Engineer: The target is a DinB family protein from a Chloroflexota bacterium.

Target sequence: MTTQQLTEEQQNVHNYLRGQGEKYSWLDLWPRVLRPRLDLLAQLDGITAEQAEARTSADEWTIMEGLRHEIAVTRSTLHIVERLSGITISDPADEVDPAELSFEELRNELMRNGIQFGQLAAALPEDADLEPTHPHGNFGDLHCRAWYIFQRIHDVDHVNQWRSIRESDDFPAA

Starting minibinder sequence: EEEVSFDEIKKFLRELLDEAEKNKKDKKKYKKLAIALIDVLIFANENGSKAAFKKLKKKIEKLMK

Predicted complex (target, then binder):
Amino acid sequence: MTTQQLTEEQQNVHNYLRGQGEKYSWLDLWPRVLRPRLDLLAQLDGITAEQAEARTSADEWTIMEGLRHEIAVTRSTLHIVERLSGITISDPADEVDPAELSFEELRNELMRNGIQFGQLAAALPEDADLEPTHPHGNFGDLHCRAWYIFQRIHDVDHVNQWRSIRESDDFPAA
Amino acid sequence: EEEVSFDEIKKFLRELLDEAEKNKKDKKKYKKLAIALIDVLIFANENGSKAAFKKLKKKIEKLMK
């Protein structure tokens, strides 16, 4: 068992995520998760696969690295929610390793993962069992709806990151 | 006539998100709009035609009124 030490900021996020999941139903949370996902997809508008592979600085991810990371995190989050809630809508046969996907396939997968969050919210019963938890590396023990709404925070962070990459002077022209 | 652009679909999705927020106190309407978001996303993932999108959009817009 890992003893978790949270900073004040991390504790605030922990409390927020649990509180949102306690206050709101699955379908209330779903549009809130979708909005930043659309913002994330918008960061990919008009860029080429070659631009997505470009490294703007030694200390910054490429868009491709961010995209592969995003797919992996989204799948992990979806699977945690499924396990904690007892409803499974994902299919392992559909989950190709992000490292094997092209830019276009990754973009499509980003959208598909958004659909899965919506489908899960529609399939889950209104009364959620919030007692089971799974530890988050930064935000402590989170119940299923806290994990669900966590995806919003993660996506917002990467919207800012990808926008910064696109806006770098070193980002190549199309 | 061919495929609807993803930009056009994203614009409609944002309109639906805004409408859902305006109706957060009306649980029945909110739920219908939330489910409609799923339907639009599935349509987008299937690369549907402009004609089919127009029909889907018209059906959903009845929920917005």

Analyst: None of these binders has been made or tested, so every structure and outcome is a prediction.

Engineer: Is asparagine in place of the binder's Leu13 predicted to be a neutral change for binding?

Analyst: No, it's strongly detrimental. Leu13, in the binder's first helix, rests against the target's Leu38, and the variant has no reliable docked structure. A polar amide probably suits that hydrophobic spot poorly.

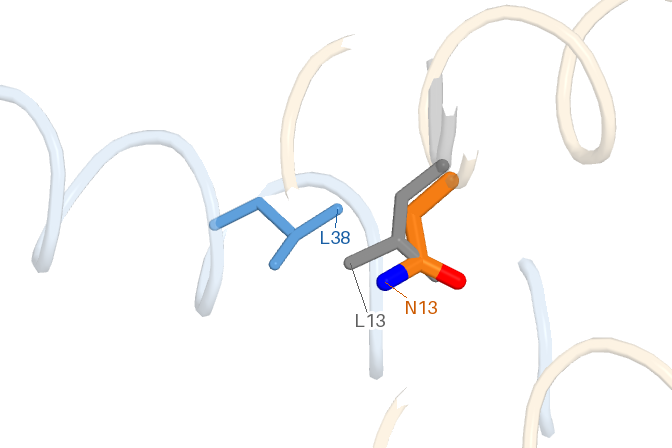
Asparagine replacing binder Leu13 near target Leu38, with the old side chain gray, the new one orange and target residues blue. Throughout, dashed lines are the polar contacts of just the one model drawn; only those that persist from model to model count as bonds in the text.

Engineer: Would tyrosine in place of Arg14 be a predicted gain or loss?

Analyst: A gain, and this variant becomes the incumbent. Arg14 lies against target Leu38 and forms a salt bridge with target Asp39. Tyrosine keeps the Leu38 contact and hydrogen-bonds to Asp39 and to the backbone of both residues. A rigid ring with a hydroxyl seems to serve this mixed hydrophobic and polar patch better than a flexible, charged chain.

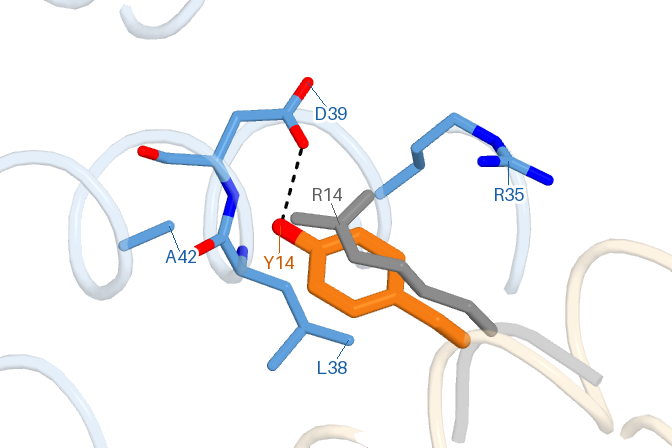
Tyrosine replacing binder Arg14, with target Arg35, Leu38, Asp39 and Ala42.

Engineer: Arginine in place of Lys10: keep or toss, going by the predictions?

Analyst: Either, as predicted binding is about the same, so the incumbent stays. Arginine preserves the lysine's salt bridge with target Asp45 and also touches target Ala42, while binder Leu41 loses contact with target Met111. The small changes may offset each other.

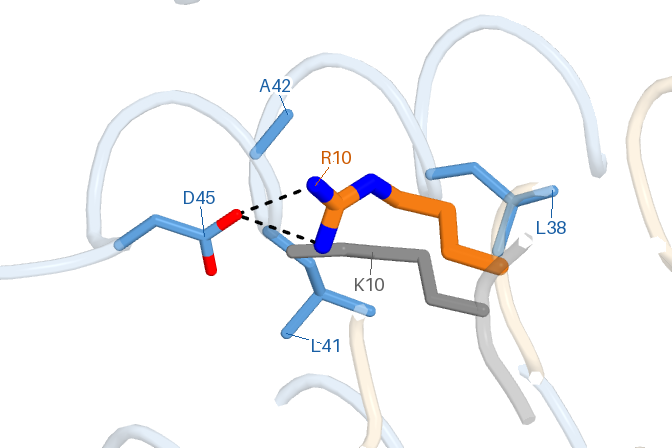
Arginine replacing binder Lys10, with target Leu38, Leu41, Ala42 and Asp45.

Engineer: Is tyrosine in place of Ala20 neutral for modelled binding?

Analyst: No, it's very harmful. Ala20, late in the first helix, has no lasting contact with the target. Tyrosine reaches target Pro31 and hydrogen-bonds to the backbone of target Asp28, but binder Tyr30 loses its own contact with Pro31. The new ring may crowd a site that is already served.

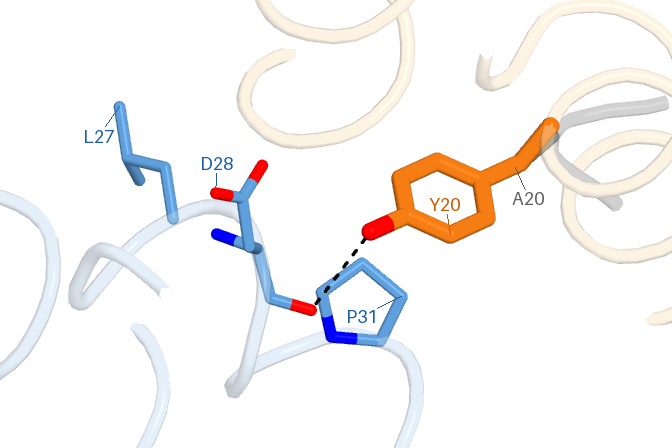
Tyrosine replacing binder Ala20, with target Leu27, Asp28 and Pro31.

Engineer: Would lysine in place of Leu17 be a gain or a loss for expected binding?

Analyst: A large loss. Leu17 sits against target Pro31 and Arg35, and with lysine no dependable complex emerges. The likely trouble is a positive charge in a nonpolar contact, right beside the target's positive arginine.

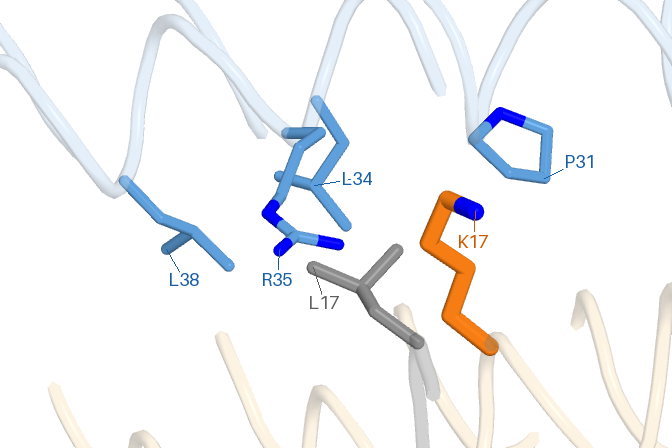
Lysine replacing binder Leu17, with target Pro31, Leu34, Arg35 and Leu38.

Engineer: Methionine in place of Leu37: keep or toss?

Analyst: Either. Predicted binding hardly moves, and the incumbent stands. From the second helix, Leu37 meets target Trp30, Pro31 and Leu34. Methionine gives up Trp30 but holds the others, so a similarly sized hydrophobic chain appears adequate.

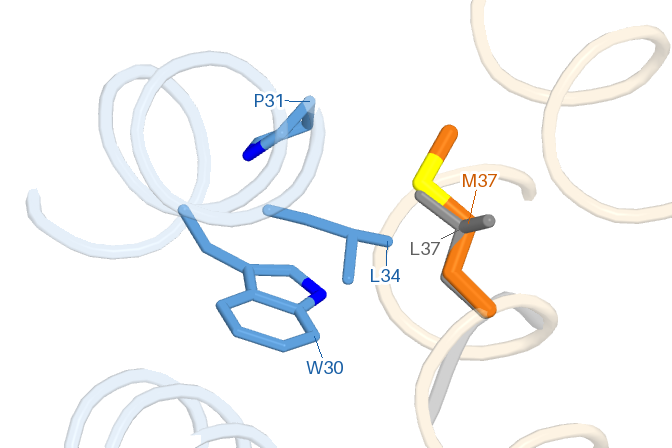
Methionine replacing binder Leu37, with target Trp30, Pro31 and Leu34.

Engineer: Take isoleucine in place of Leu17, histidine for Tyr30, tryptophan for Ala34 and methionine for Asn45. Is that combination neutral?

Analyst: No, it's predicted to be severely detrimental. The binder shifts on the target. Trp34 reaches target Leu27, Trp30, Gly118 and Ala121, while His30 lacks the tyrosine's hydrogen bond to the target's Asp28 backbone. Ile17 adds target Leu34, and Met45 meets target Met111 and Arg112 instead of Ile115. Binder Tyr14 loses its backbone hydrogen bonds, and binder Lys10 switches from target Asp45 to Asp39. The bulky tryptophan may force the shift, but no replacement is isolated here.

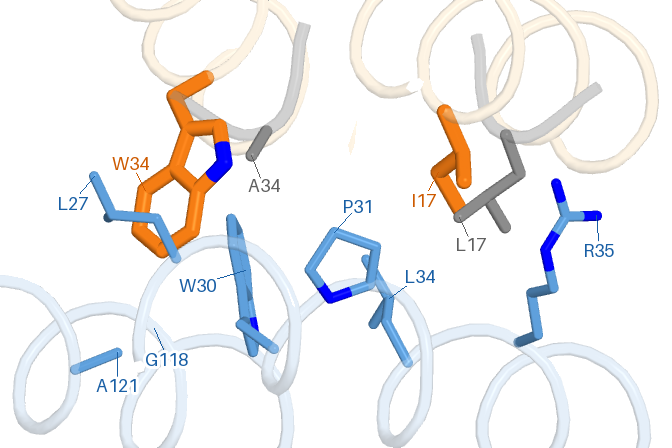
Tryptophan replacing binder Ala34 and isoleucine replacing Leu17, with target Leu27, Trp30, Pro31, Leu34, Arg35, Gly118 and Ala121.

Engineer: Would arginine in place of Ile38 be a gain or a loss?

Analyst: A heavy loss in predicted binding. Ile38, in the second helix, nestles against target Trp30 and Gly118. Arginine leaves Trp30 and lies along Gly118 and Ala122, and binder Leu41 loses target Leu34. This appears to swap a snug hydrophobic contact for a charge with no partner.

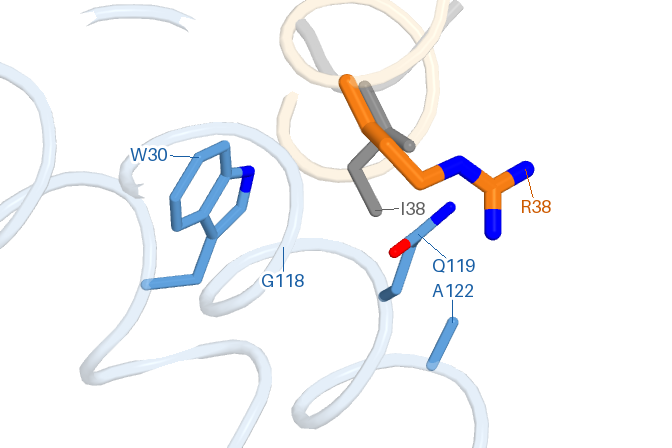
Arginine replacing binder Ile38, with target Trp30, Gly118, Gln119 and Ala122.

Engineer: Leucine in place of Asp7, proline for Leu13, lysine for Ala34 and asparagine for Leu37: keep or toss?

Analyst: Toss; modelled binding worsens sharply. Leu7 removes a negative charge near target Asp45, and Lys34 gains a salt bridge with target Asp28. But binder Tyr30 loses its hold on Asp28 and target Pro31, and Asn37 retains only target Leu34. Pro13 still touches target Leu38, though proline tends to disrupt helices. Several of these could contribute.

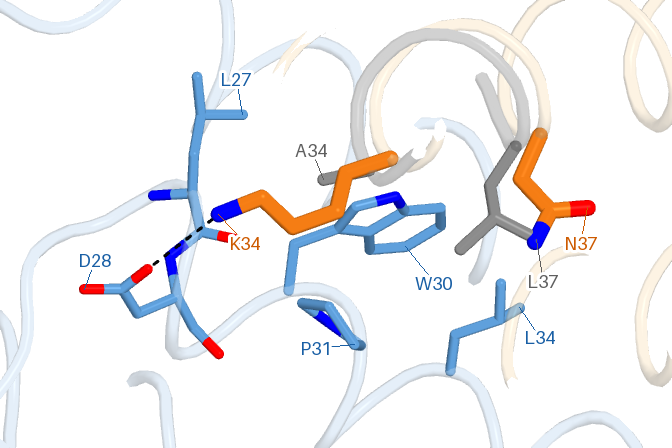
Lysine replacing binder Ala34 and asparagine replacing Leu37, with target Leu27, Asp28, Trp30, Pro31 and Leu34.

Engineer: Is it neutral to put serine in place of Lys10, tyrosine for Leu41, lysine for Ile42 and glutamine for Asn45?

Analyst: Yes, roughly neutral for predicted binding, so the incumbent remains. Ser10 gives up the salt bridge with target Asp45, and binder Leu37 loses target Trp30. Tyr41 keeps the leucine's contacts, extends to target Leu38, Leu41 and Gly114, and hydrogen-bonds to the target's Met111 backbone. Gln45 adds target Met111 and Arg112, while Lys42, like the isoleucine, only grazes the target. Gains and losses may cancel.

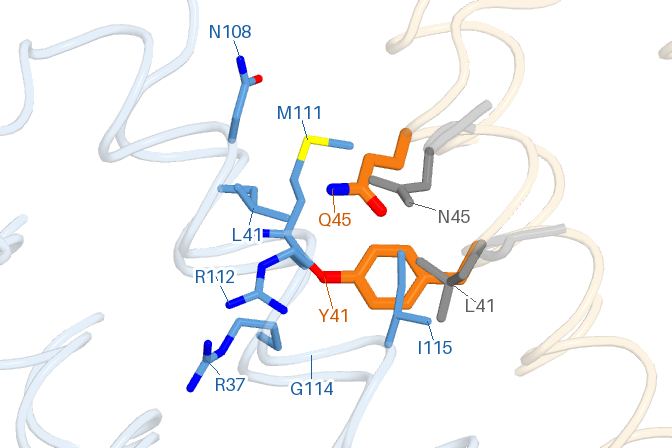
Tyrosine replacing binder Leu41 and glutamine replacing Asn45, with target residues including Leu41, Met111, Arg112, Gly114 and Ile115.

Engineer: Would lysine in place of Asp7, arginine for Tyr14, glutamate for Lys31 and isoleucine for Leu37 be a gain or a loss?

Analyst: A major predicted loss, with no trustworthy structure of the complex. The replacements remove Tyr14's hydrogen bonds and alter the side chains touching target Leu27 and the patch around target Trp30. The starting binder docks with Arg14, so that reversal alone is unlikely to explain it.

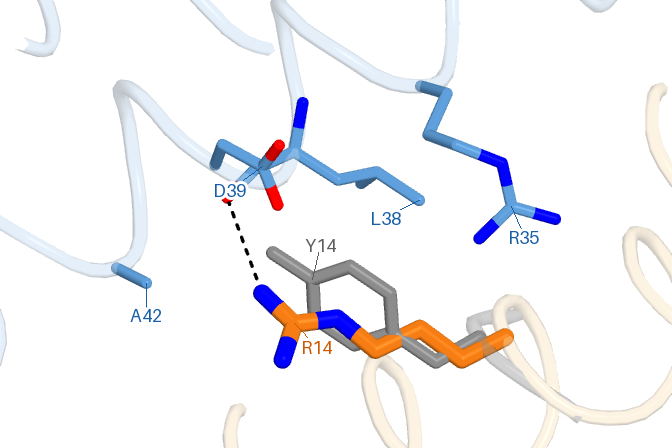
Arginine replacing binder Tyr14, with target Arg35, Leu38, Asp39 and Ala42.

Engineer: Tyrosine in place of Phe6, alanine for Leu13, methionine for Leu17 and arginine for Lys31: keep or toss?

Analyst: Toss; expected binding is far worse. Tyr6 keeps target Met111 but loses target Leu41, and Ala13 scarcely reaches target Leu38. Met17 moves off target Pro31 toward Leu34 and Leu38, and Arg31 adds a salt bridge with target Glu126. Thinner hydrophobic contact along the first helix plausibly outweighs that bridge.

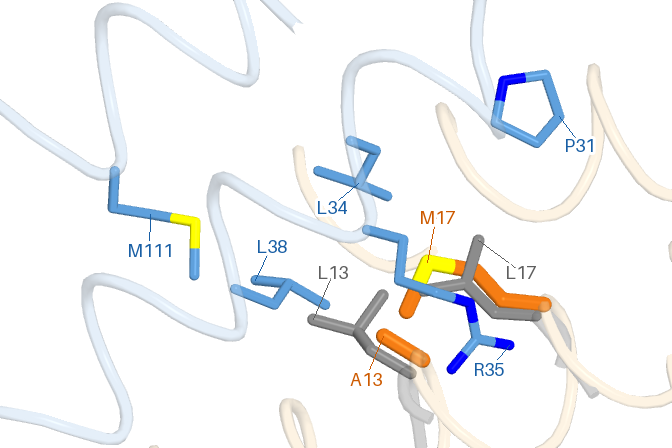
Methionine replacing binder Leu17 and alanine replacing Leu13, with target Pro31, Leu34, Arg35, Leu38 and Met111.

Engineer: Are glycine in place of Asp7, phenylalanine for Leu13, serine for Leu17 and proline for Ile35 neutral together?

Analyst: No, they're highly detrimental in the prediction, which finds no convincing placement for the binder. The leucines that meet target Pro31, Arg35 and Leu38 are gone, as is the isoleucine touching target Leu27. Glycine and proline could also destabilize the helices, so the cause can't be narrowed down.

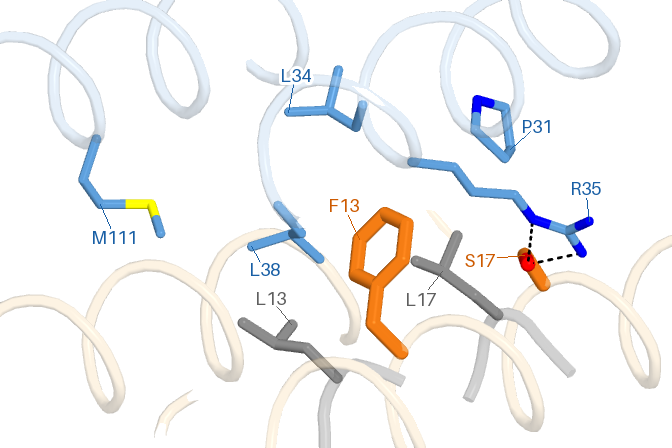
Serine replacing binder Leu17 and phenylalanine replacing Leu13, with target Pro31, Leu34, Arg35, Leu38 and Met111.

Engineer: Would asparagine in place of Glu21 be a gain or a loss?

Analyst: A large predicted loss, which the contacts don't explain. Glu21 pairs with target Arg35 in the starting design, but has no stable contact in the incumbent. Asparagine has none either, and binder Tyr14 even gains a contact with Arg35. Weaker long-range attraction or a less stable helix is possible, but that is conjecture.

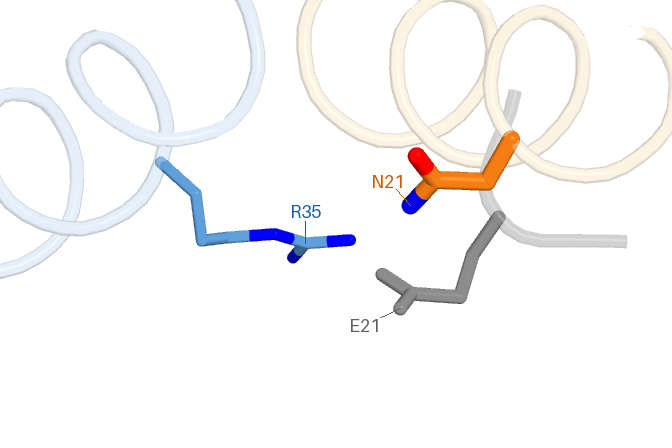
Asparagine replacing binder Glu21, with target Arg35.

Engineer: Tryptophan in place of Tyr14, methionine for Leu17, arginine for Lys31 and phenylalanine for Leu37: keep or toss?

Analyst: Toss; predicted binding falls steeply, and the docking is too uncertain to read. The hydroxyl available to target Asp39 disappears, and larger rings at positions 14 and 37 may not fit against target Leu38 and Trp30. Their separate effects are unknown.

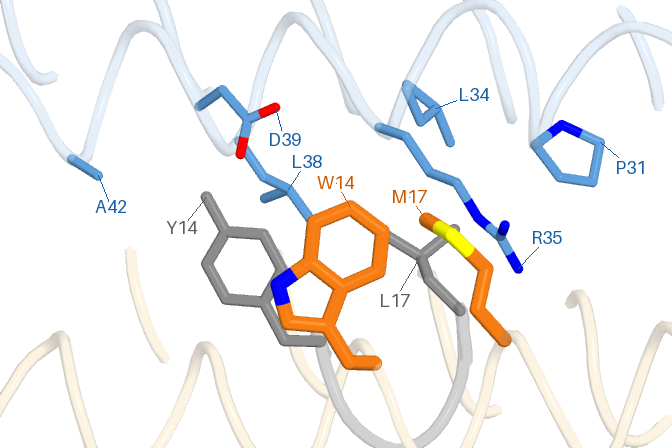
Methionine replacing binder Leu17 and tryptophan replacing Tyr14, with target Pro31, Leu34, Arg35, Leu38, Asp39 and Ala42.

Engineer: Is it neutral to put arginine in place of Lys10, glycine for Lys25, leucine for Ile35 and tyrosine for Asn45?

Analyst: No, it's predicted to be beneficial, and all four carry forward in the new incumbent. Where Asn45 touches only target Ile115, tyrosine spreads across Asn108, Met111, Arg112 and Ile115. Leu35 moves from target Leu27 to Ala122, Arg10 touches target Ala42 without the Asp45 salt bridge, and Gly25 sits in a loop with no steady contact. Binder Ile38 and Leu41 gain target Gln119 and Gly114 respectively, while binder Tyr30 and Ala34 lose target Pro31. The ring's broad coverage is an appealing explanation, but only Arg10 has a variant of its own, and that one is neutral.

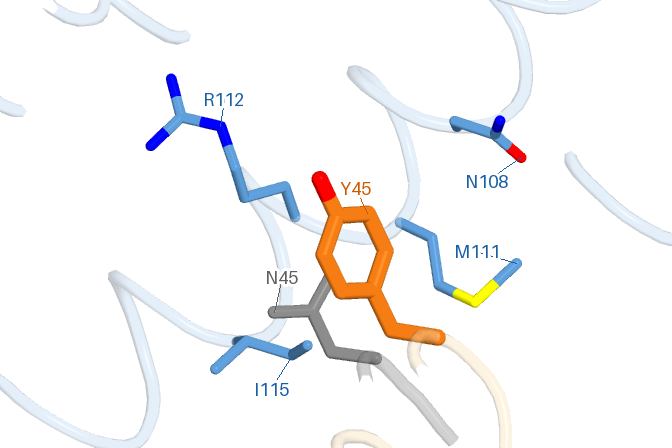
Tyrosine replacing binder Asn45, with target Asn108, Met111, Arg112 and Ile115.

Engineer: Would phenylalanine in place of Tyr14, lysine for Asp18, tryptophan for Tyr30 and arginine for Ile42 be a gain or a loss?

Analyst: A very large loss in modelled binding, leaving no credible bound arrangement. Both tyrosine hydroxyls go, from residues that hydrogen-bond to target Asp39 and to the target backbone at Leu27 and Asp28. Lys18 puts a positive charge where aspartate pairs with target Arg35, and Arg42 puts another by target Ile115. Any of these might hurt.

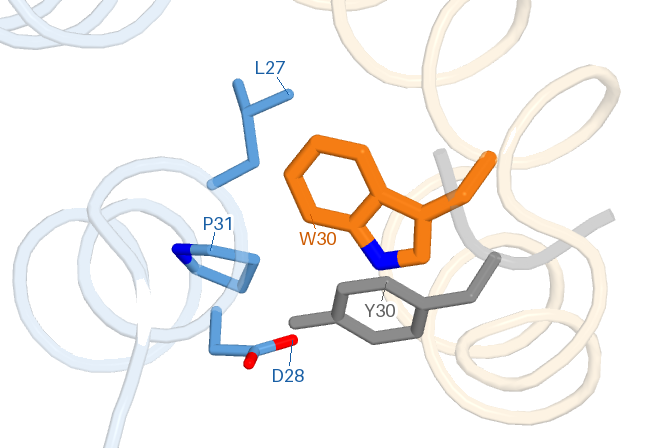
Tryptophan replacing binder Tyr30, with target Leu27, Asp28 and Pro31.

Engineer: Alanine in place of Leu41, lysine for Ile42, histidine for Tyr45 and serine for Ala51: keep or toss?

Analyst: Toss; predicted binding worsens, though less drastically. Ala41 loses target Met111 and Gly114, His45 loses target Asn108 and Met111, and Lys42 only brushes target Ile115. Position 51, in the third helix, has no steady contact either way. Some contacts appear elsewhere, such as binder Leu17 with target Leu34, but they seemingly can't offset the reduced coverage around Met111.

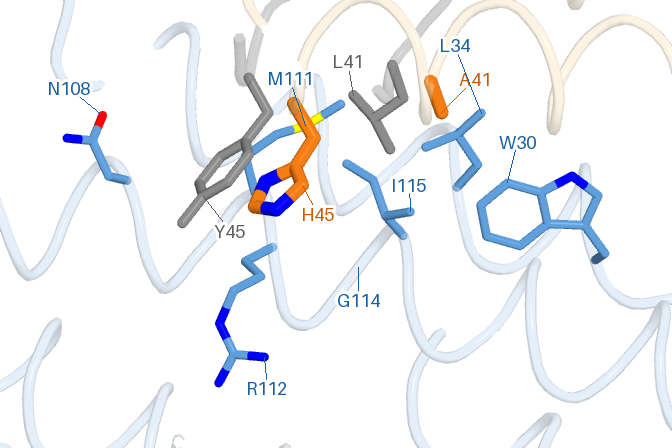
Alanine replacing binder Leu41 and histidine replacing Tyr45, with target residues including Asn108, Met111, Arg112, Gly114 and Ile115.

Engineer: Which design is best overall?

Analyst: The incumbent with Arg10, Tyr14, Gly25, Leu35 and Tyr45. Its predicted binding is better than the starting design's, and its interface is modelled with confidence.

Final sequence: EEEVSFDEIRKFLYELLDEAEKNKGDKKKYKKLALALIDVLIFAYENGSKAAFKKLKKKIEKLMK

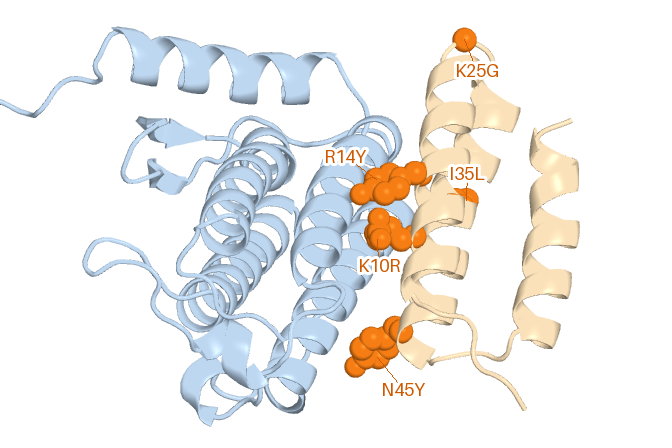
The final complex, with the target pale blue, the binder pale orange and side chains that differ from the start as orange spheres.

Engineer: What does this target want from a binder?

Analyst: The predictions favor two helices covering a largely hydrophobic surface, with polar anchors at its edges. On the binder's first helix, they favor leucines at 13 and 17 against target Leu38, Pro31 and Arg35, and tyrosine at 14 hydrogen-bonding to target Asp39. The best design also keeps Phe6 against target Leu41 and Met111, and Asp18 paired with target Arg35.

On the second helix, they favor leucine or methionine at 37 and isoleucine at 38, near target Trp30. Sizeable side chains at 41 and 45, leucine and tyrosine in the best design, cover target Met111 and Ile115, while binder Tyr30 holds the target backbone at Leu27 and Asp28. Support for these last positions comes from combined replacements, so it is less certain.

The predictions argue against polar or charged residues at binder positions 13, 17 and 38, a bulky ring at 20, and asparagine at 21. Extra contacts or salt bridges don't guarantee better predicted binding, particularly when established contacts are lost in exchange.